# Reading a Designed Interface: Protein Adenylyltransferase

The target is protein adenylyltransferase, possibly a single domain of it.

Target sequence: MKRLEEIQEILRQKKPILREKFKVKEIGIFGSFVRGEEKDTSDLDILVELERPVGLIKFVGLQNYLSDELGEKVDLVTKSALKPRIKKNILSEVVYI

Starting binder sequence: SREEREARLLREVSAMLSGMSAEELIRFFRFLLNVDNPEEVSVVFRWLPEFLKSRGASEEVIRARRRYHRIFLERQAEAAQ

Predicted structure:
Amino acid sequence: MKRLEEIQEILRQKKPILREKFKVKEIGIFGSFVRGEEKDTSDLDILVELERPVGLIKFVGLQNYLSDELGEKVDLVTKSALKPRIKKNILSEVVYI
Amino acid sequence: SREEREARLLREVSAMLSGMSAEELIRFFRFLLNVDNPEEVSVVFRWLPEFLKSRGASEEVIRARRRYHRIFLERQAEAAQ
């Protein structure tokens, strides 16, 4: 299991590909990995903003790509898909790349 | 056309889901809530009952699909306000 700093470095290096191939405008890490609470079974929570419209198949492809590159099970979510009750908390803790 | 785009979407989703375990299918239903494309997500949720029936999906999977579809519809109703 990778540490937060290692994940940040990998994402930083992949940012051109994320922008060009997957149309990623913003990408950040949140949840247990940011709070230092991750366990071996924890998903890696990643928040993205994409150029619209967001195609479902491309979104699946992005989640798979990130999981493969990071060696972690990625739980990918768009900002607009966040539940209203938790959105404020997530946005306050997110670490943008 | 819209019909052609939807048919293409469902063919791709069907191929992707065909090899999935019950656990993977349930994770996929939850994942649909993370996608900012209510038109495509709605199409997939409406098609899923027939797909799951044709595959003999377990009661656990069928109940999970209904649960996440209900959550999706609730969020769509809230967004329309």
């Amino acid at each position: 299991m990778k540490r937060l700093e290692e994940i940040q470095e990998i994402l930083r290096q992949k940012k051109p590909i994320l922008r060009e191939k997957f149309k990623v405008k913003e990408i950040g890490i949140f949840g247990s990995f940011v709070r230092g609470e991750e366990k071996d079974t924890s998903d890696l929570d990643i928040l993205v903003e994409l150029e619209r419209p967001v195609g479902l198949i491309k979104f699946v492809g992005l989640q798979n790509y990130l999981s493969d590159e990071l060696g972690e099970k990625v739980d990918l979510v768009t900002k607009s898909a966040l539940k209203p009750r938790i959105k404020k908390n997530i946005l306050s803790e997110v670490v943008y790349i | 056309s819209r019909e052609e785009r939807e048919a293409r979407l469902l063919r791709e989703v069907s191929a992707m889901l065909s090899g999935m375990s019950a656990e993977e299918l349930i994770r996929f239903f939850r994942f649909l809530l993370n996608v900012d494309n209510p038109e495509e997500v709605s199409v997939v949720f409406r098609w899923l009952p027939e797909f799951l029936k044709s595959r003999g999906a377990s009661e656990e999977v069928i109940r999970a699909r209904r649960r996440y579809h209900r959550i999706f519809l609730e969020r769509q109703a809230e967004a329309a306000q």

All structures and binding outcomes here were computed from predicted interfaces; none has been measured.

## The connecting loop, helix 1 and the charged edge

The first mutant combined Asp36Thr, in the loop after binder helix 2, with Glu40Gly, on helix 3. It was predicted to bind the target much worse, so the starting design remained the reference. Asp36 had formed a salt bridge with target Arg52, packed on Thr78 and hydrogen-bonded to Ser80. Thr36 instead hydrogen-bonded to Val54 through both its side chain and its backbone. Glu40 had hydrogen-bonded to the backbone of target Leu56, while Gly40 made only marginal contact there. Loss of two acidic side chains may have contributed, but the whole pose shifted and the two effects cannot be separated.

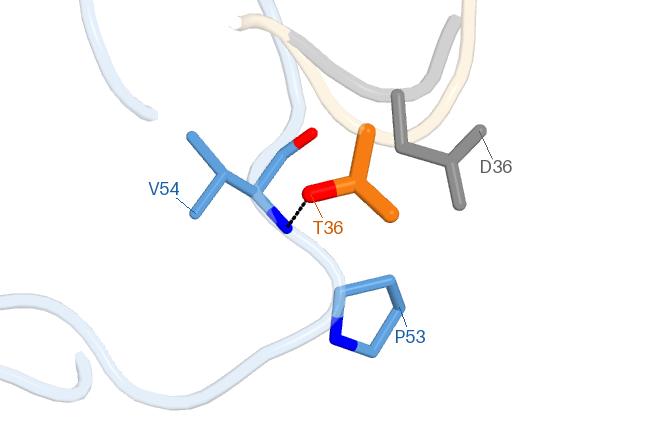
Asp36Thr beside target residues Pro53 and Val54, with the old side chain in gray, the new one in orange and the target in blue. Here and below, any dashes link polar atoms that lie close in one sampled model; the text goes by what most predictions agree on, which may be fewer bonds.

The next mutant carried one change on helix 1, Glu12Gln. With it in place, the binder was predicted to bind the target about equally well, and the reference was kept. Glu12 had packed on target Ile57, and Gln12 did the same. The two side chains are similar in size, so the negative charge probably mattered little beside a nonpolar isoleucine.

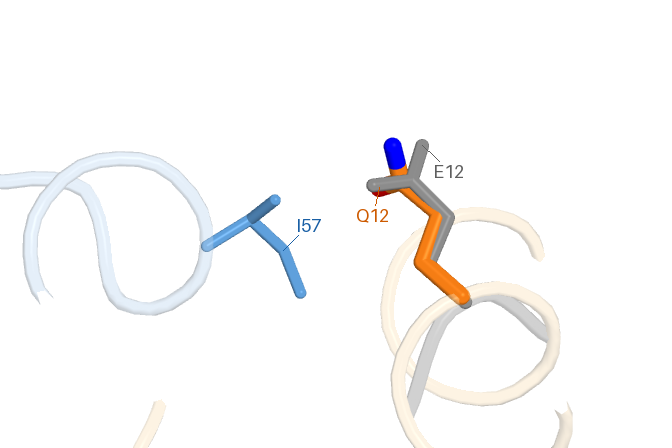
Glu12Gln beside target Ile57.

Arg30Phe came next, on helix 2. Relative to the reference, it made the predicted interaction with the target weaker, and it was not carried forward. Arg30 had formed salt bridges with target Asp43 and Asp75. Phe30 had no lasting contact with the target, and the hydrogen bond from binder Asn34 to Asp75 disappeared as well. The likely reason is charge: an aromatic ring cannot replace a cation between two acids.

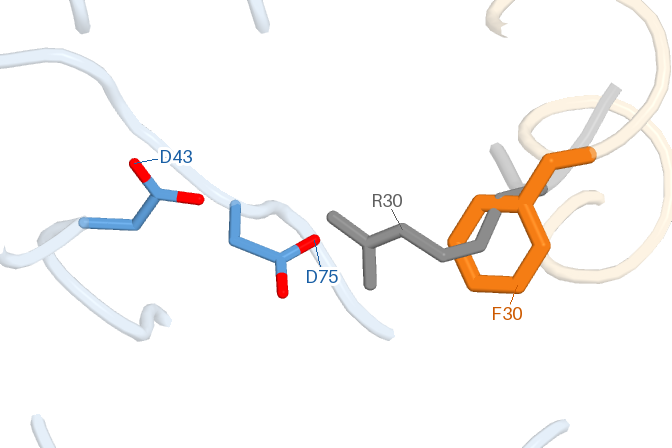
Arg30Phe near target residues Asp43 and Asp75.

## The middle of helix 2

Two helix 2 changes were then made together, Phe31Trp and Leu33Tyr. Given both, the mutant was expected to fall far short of the reference, which stayed in place. The contacts alone would not have suggested this. Phe31 had packed on target Phe59, Val60 and Gln63. Trp31 kept all three, added Leu56, and hydrogen-bonded to Gln63 and to the backbone of Leu76. Tyr33 packed on target Lys83, where binder Arg75 had packed before. Added bulk may have been costly, but the pair leaves open which change was responsible.

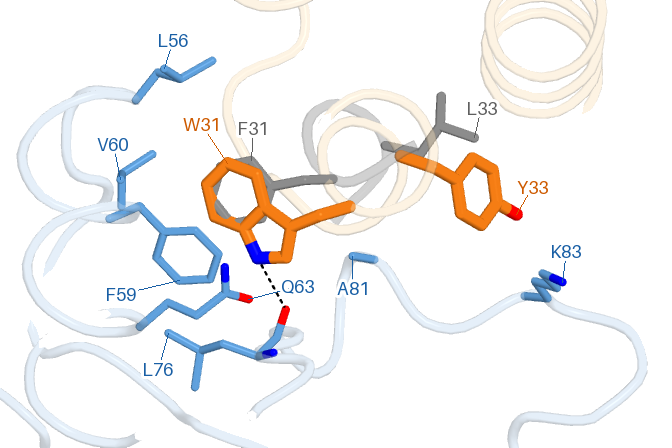
Phe31Trp and Leu33Tyr among target residues Leu56, Phe59, Val60, Gln63, Leu76, Ala81 and Lys83.

Position 31 was revisited from the same reference, this time with Phe31Ala alone. Binding was predicted to be improved, and this mutant became the new reference. Ala31 made only slight contact with target Phe59 and Gln63, and binder Leu9 no longer packed on Leu56. Elsewhere, Met16 now packed on target Ile57 as well as Val60, Phe28 packed on Val60, and Glu23 formed a salt bridge with Lys73. One inference is that a smaller residue at 31 let its neighbors settle closer to the target.

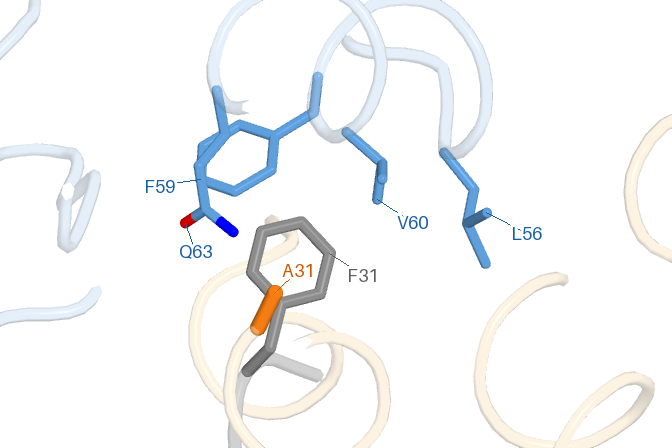
Phe31Ala near target residues Leu56, Phe59, Val60 and Gln63.

## Around Leu56, Lys73 and Ile57

Working from the Ala31 reference, the following mutant paired Glu12Gln, on helix 1, with Glu40Leu, on helix 3. It was predicted to bind the target much worse, and the reference did not change. Glu40 had both packed on target Leu56 and hydrogen-bonded to its backbone; Leu40 kept the packing but could not make the hydrogen bond. Binder Val44 also lost its packing on Leu56, and Gln12 lost its steady contact with Ile57. The missing polar group at 40 is a plausible cause, though the changes were made together.

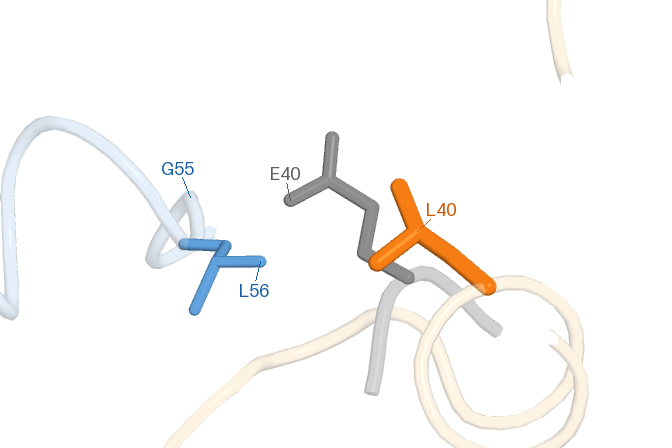
Glu40Leu beside target residues Gly55 and Leu56.

Glu23Asp shortened an acidic side chain on helix 2. With this change the binder was predicted to bind the target about as well, and the reference stayed put. Glu23 had formed a salt bridge with target Lys73, whereas Asp23 came only marginally close to it. Aspartate keeps the charge but is shorter. The small effect suggests that this salt bridge contributed little.

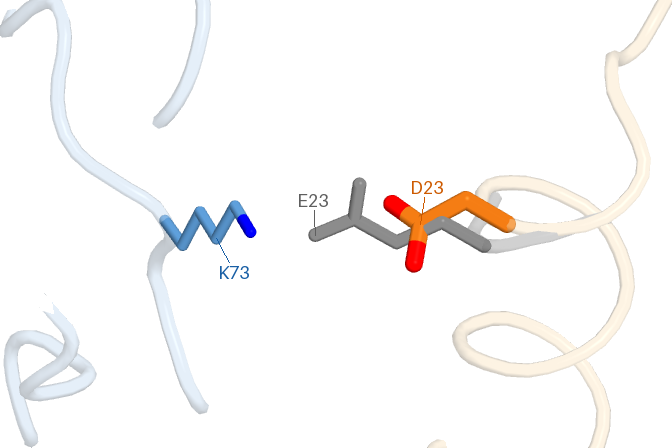
Glu23Asp beside target Lys73.

Next, Met16Tyr on helix 1 was combined with Val35Lys in the loop after helix 2. Relative to the reference, the pair made the predicted interaction much weaker, and neither change was kept. Tyr16 still packed on target Ile57 and Val60. Lys35 still packed on Leu56 and Phe59, and it added packing on Gly55 and a hydrogen bond to the backbone of Val54. Losses came nearby: Glu12 from Ile57, Asp36 from Arg52, and Asn37 from the backbone of Val54. A charged lysine is an awkward fit for a largely nonpolar patch, but the contacts do not settle which change did the harm.

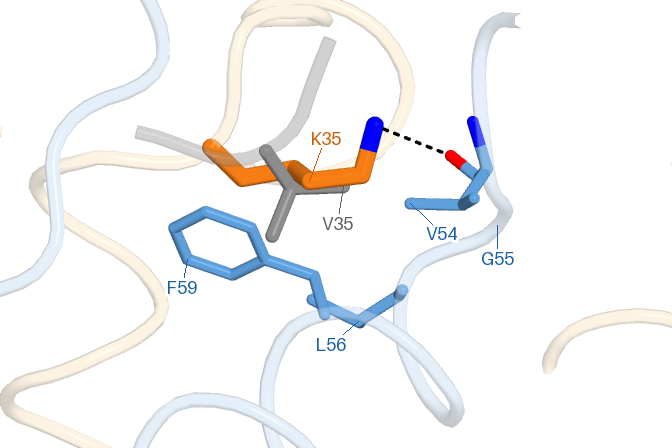
Val35Lys among target residues Val54, Gly55, Leu56 and Phe59.

Met16Ile, on helix 1, was then tried alongside Arg30Lys, on helix 2. Given these changes, the mutant was expected to fall short of the reference, which was retained. Lys30 preserved both salt bridges, to target Asp43 and Asp75, as its positive charge would allow. Ile16 still packed on Ile57 but no longer on Val60. That points toward position 16, whose branched isoleucine is shorter than methionine, without proving it.

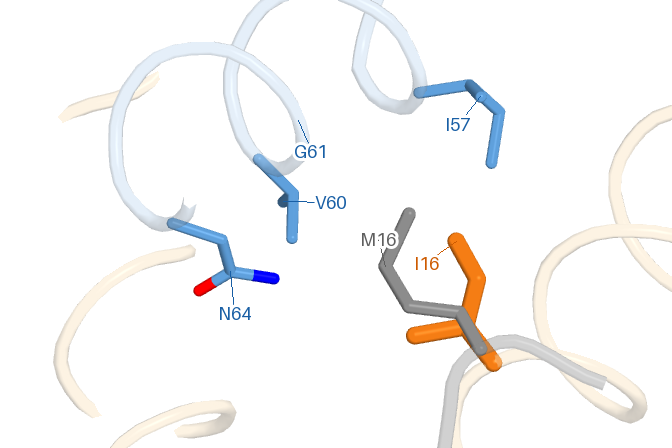
Met16Ile near target residues Ile57, Val60, Gly61 and Asn64.

## The nonpolar faces of helices 1, 2 and 3

Phe28Glu placed an acid on helix 2. Binding was predicted to be severely impaired, and the reference held. Phe28 had packed on target Val60. With Glu28, the model could not place the binder reliably, so there were no new contacts to interpret. Replacing a large aromatic ring with a negative charge beside a valine is a likely reason.

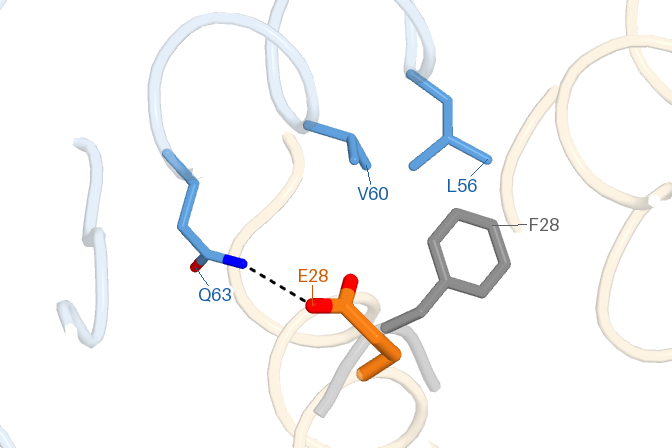
Phe28Glu near target residues Leu56, Val60 and Gln63.

Glu12Ser, on helix 1, was made together with Gln76Glu, on helix 4. The mutant was predicted to bind the target about equally well, and the reference was unchanged. Ser12 packed on target Ile57, as Glu12 had. Residue 76 had no steady contact with the target before or after. Like the earlier glutamine, serine suggests that position 12 needs no charge.

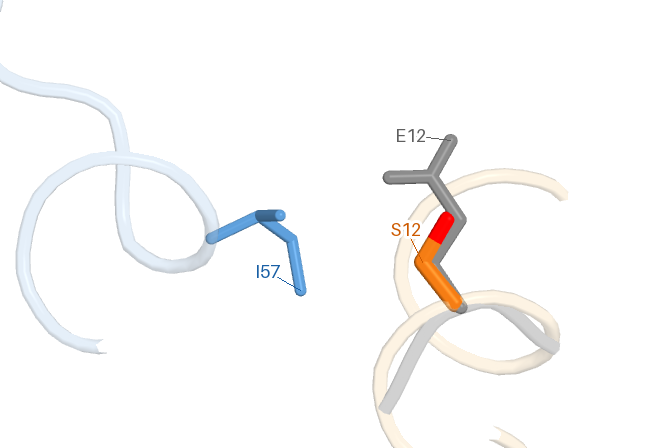
Glu12Ser beside target Ile57.

Val41Ile added a little bulk on helix 3. With it in place, the binder was predicted to bind the target worse, and the change was dropped. Val41 had made only marginal contact with target Leu56, while Ile41 packed on it. In exchange, Glu40 lost its own packing on Leu56, although binder Asn34 gained a backbone hydrogen bond to Thr78. The larger side chain may have crowded its neighbor.

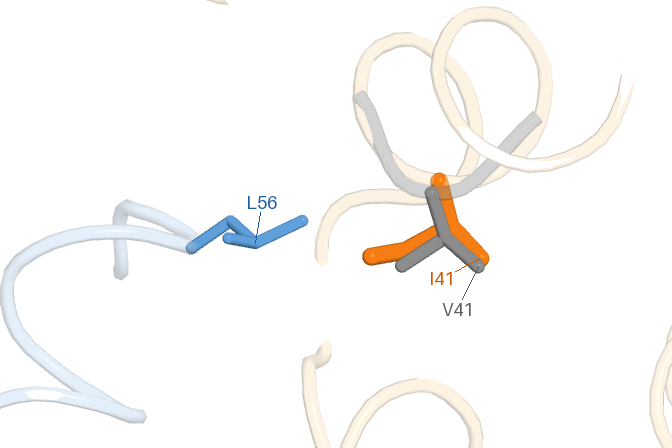
Val41Ile beside target Leu56.

Val13Glu, on helix 1, was joined with Val41Ala, on helix 3. Relative to the reference, the pair made the predicted interaction much weaker, so the reference stood. Val13 had lain at the margin of target Leu56 and Ile57, and Val41 at the margin of Leu56. The modelled complex was too uncertain to yield new contacts. A negative charge near two nonpolar residues is a reasonable suspect, but the share of Ala41 is unknown.

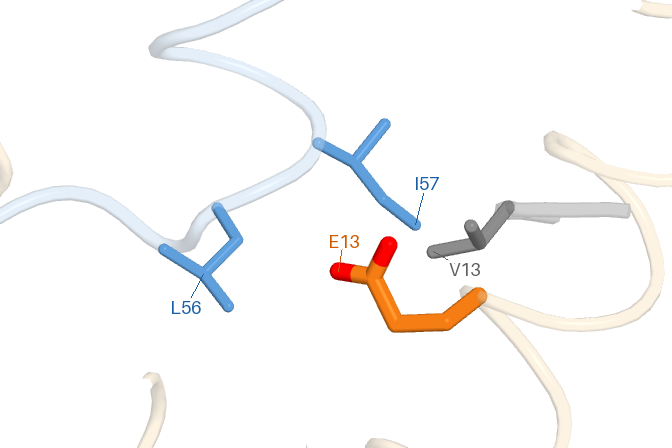
Val13Glu near target residues Leu56 and Ile57.

## The loop and helix 3 beside Leu56

Glu12Gln returned, now with Asn37Ala in the loop after helix 2. Given both, the mutant was expected to surpass the reference, and it became the new one. Gln12 packed on target Ile57 as before. Ala37 gave up the hydrogen bond to the backbone of Val54, and Asp36 lost its links to Arg52 and Ser80. In return, Glu23 packed on Lys73, though it also sat near the like-charged Asp43, and Asn34 hydrogen-bonded to the backbone of Thr78. Glu12Gln had been neutral alone in the starting design, which hints at Asn37Ala, but the contacts do not clearly explain the gain.

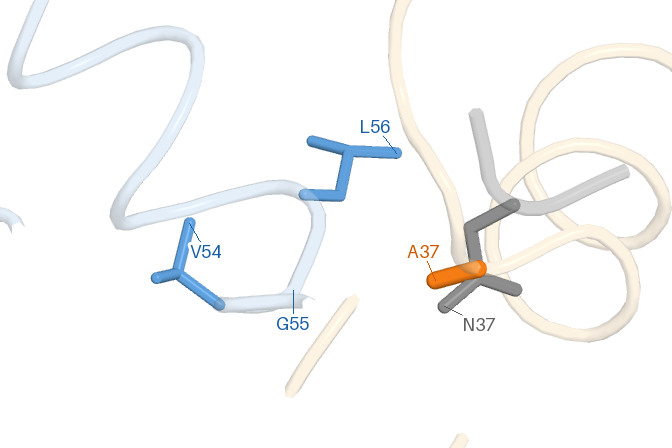
Asn37Ala near target residues Val54, Gly55 and Leu56.

From this newer reference, two helix 3 changes were made together, Val41Leu and Val44Ala. Binding was predicted to be impaired, and neither was adopted. Leu41 remained marginal to target Leu56, as Val41 had been. Val44 had packed on Leu56, and the smaller Ala44 only grazed it. Asp36 regained its salt bridge with Arg52, yet lost its packing on Pro53, and Glu23 no longer packed on Lys73. Lost nonpolar bulk at 44 is one possible reason.

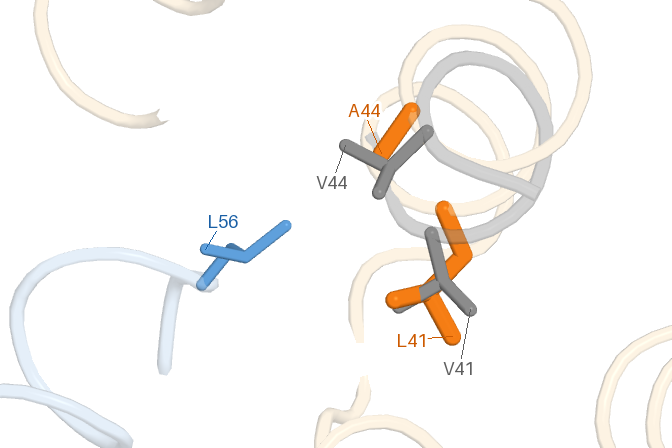
Val41Leu and Val44Ala beside target Leu56.

Met16Ile was then tested by itself on helix 1. It was predicted to bind the target much worse, and the reference remained. Met16 had packed on both target Ile57 and Val60; Ile16 kept only Val60. Asn34 gained a hydrogen bond to Asp75 and Asp36 one to Ser80, but Glu23 lost its packing on Lys73 and Asn34 its packing on Val77. The longer, flexible methionine probably suits this spot better.

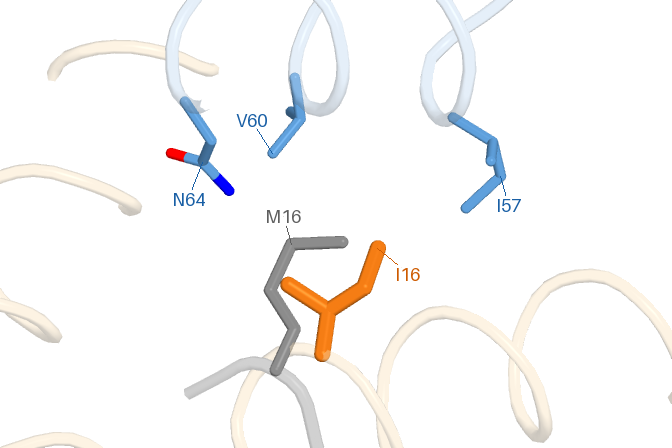
Met16Ile near target residues Ile57, Val60 and Asn64.

The best design overall was therefore the one carrying Phe31Ala, Glu12Gln and Asn37Ala, predicted to bind much better than the starting design.

Final binder sequence: SREEREARLLRQVSAMLSGMSAEELIRFFRALLNVDAPEEVSVVFRWLPEFLKSRGASEEVIRARRRYHRIFLERQAEAAQ

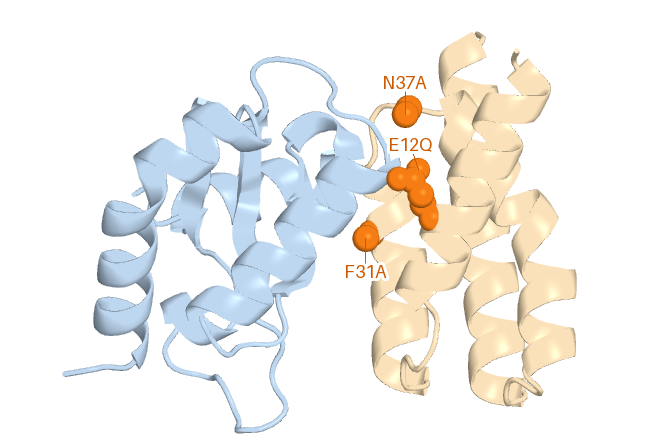
The whole final complex, with the target in pale blue, the binder in pale orange and the side chains that differ from the start as orange spheres.

## What this target wants from a binder

The predictions favor a nonpolar core flanked by selected charges. On the binder, Met16 and Phe28 met target Ile57 and Val60. Isoleucine at 16 did badly alone, and glutamate at 28 did badly too. Position 12 accepted glutamine, and apparently serine, beside Ile57. Position 31 favored small alanine over phenylalanine; tryptophan also fared poorly, though only alongside another change.

At the charged edge, position 30 wants a positive side chain facing target Asp43 and Asp75. Arginine is the safer choice, since lysine was tried only with Met16Ile. The acid at 23 can be glutamate or aspartate.

Around Leu56, valine at 41 was preferred to isoleucine. Keeping Glu40 and Val44 is sensible but less certain, because their replacements were always tested in company. The same doubt covers Val35 and Asp36, while alanine at 37 looks promising on similar terms. Above all, the predictions advise against putting an acid into the nonpolar face, and against assuming that more contacts mean stronger binding.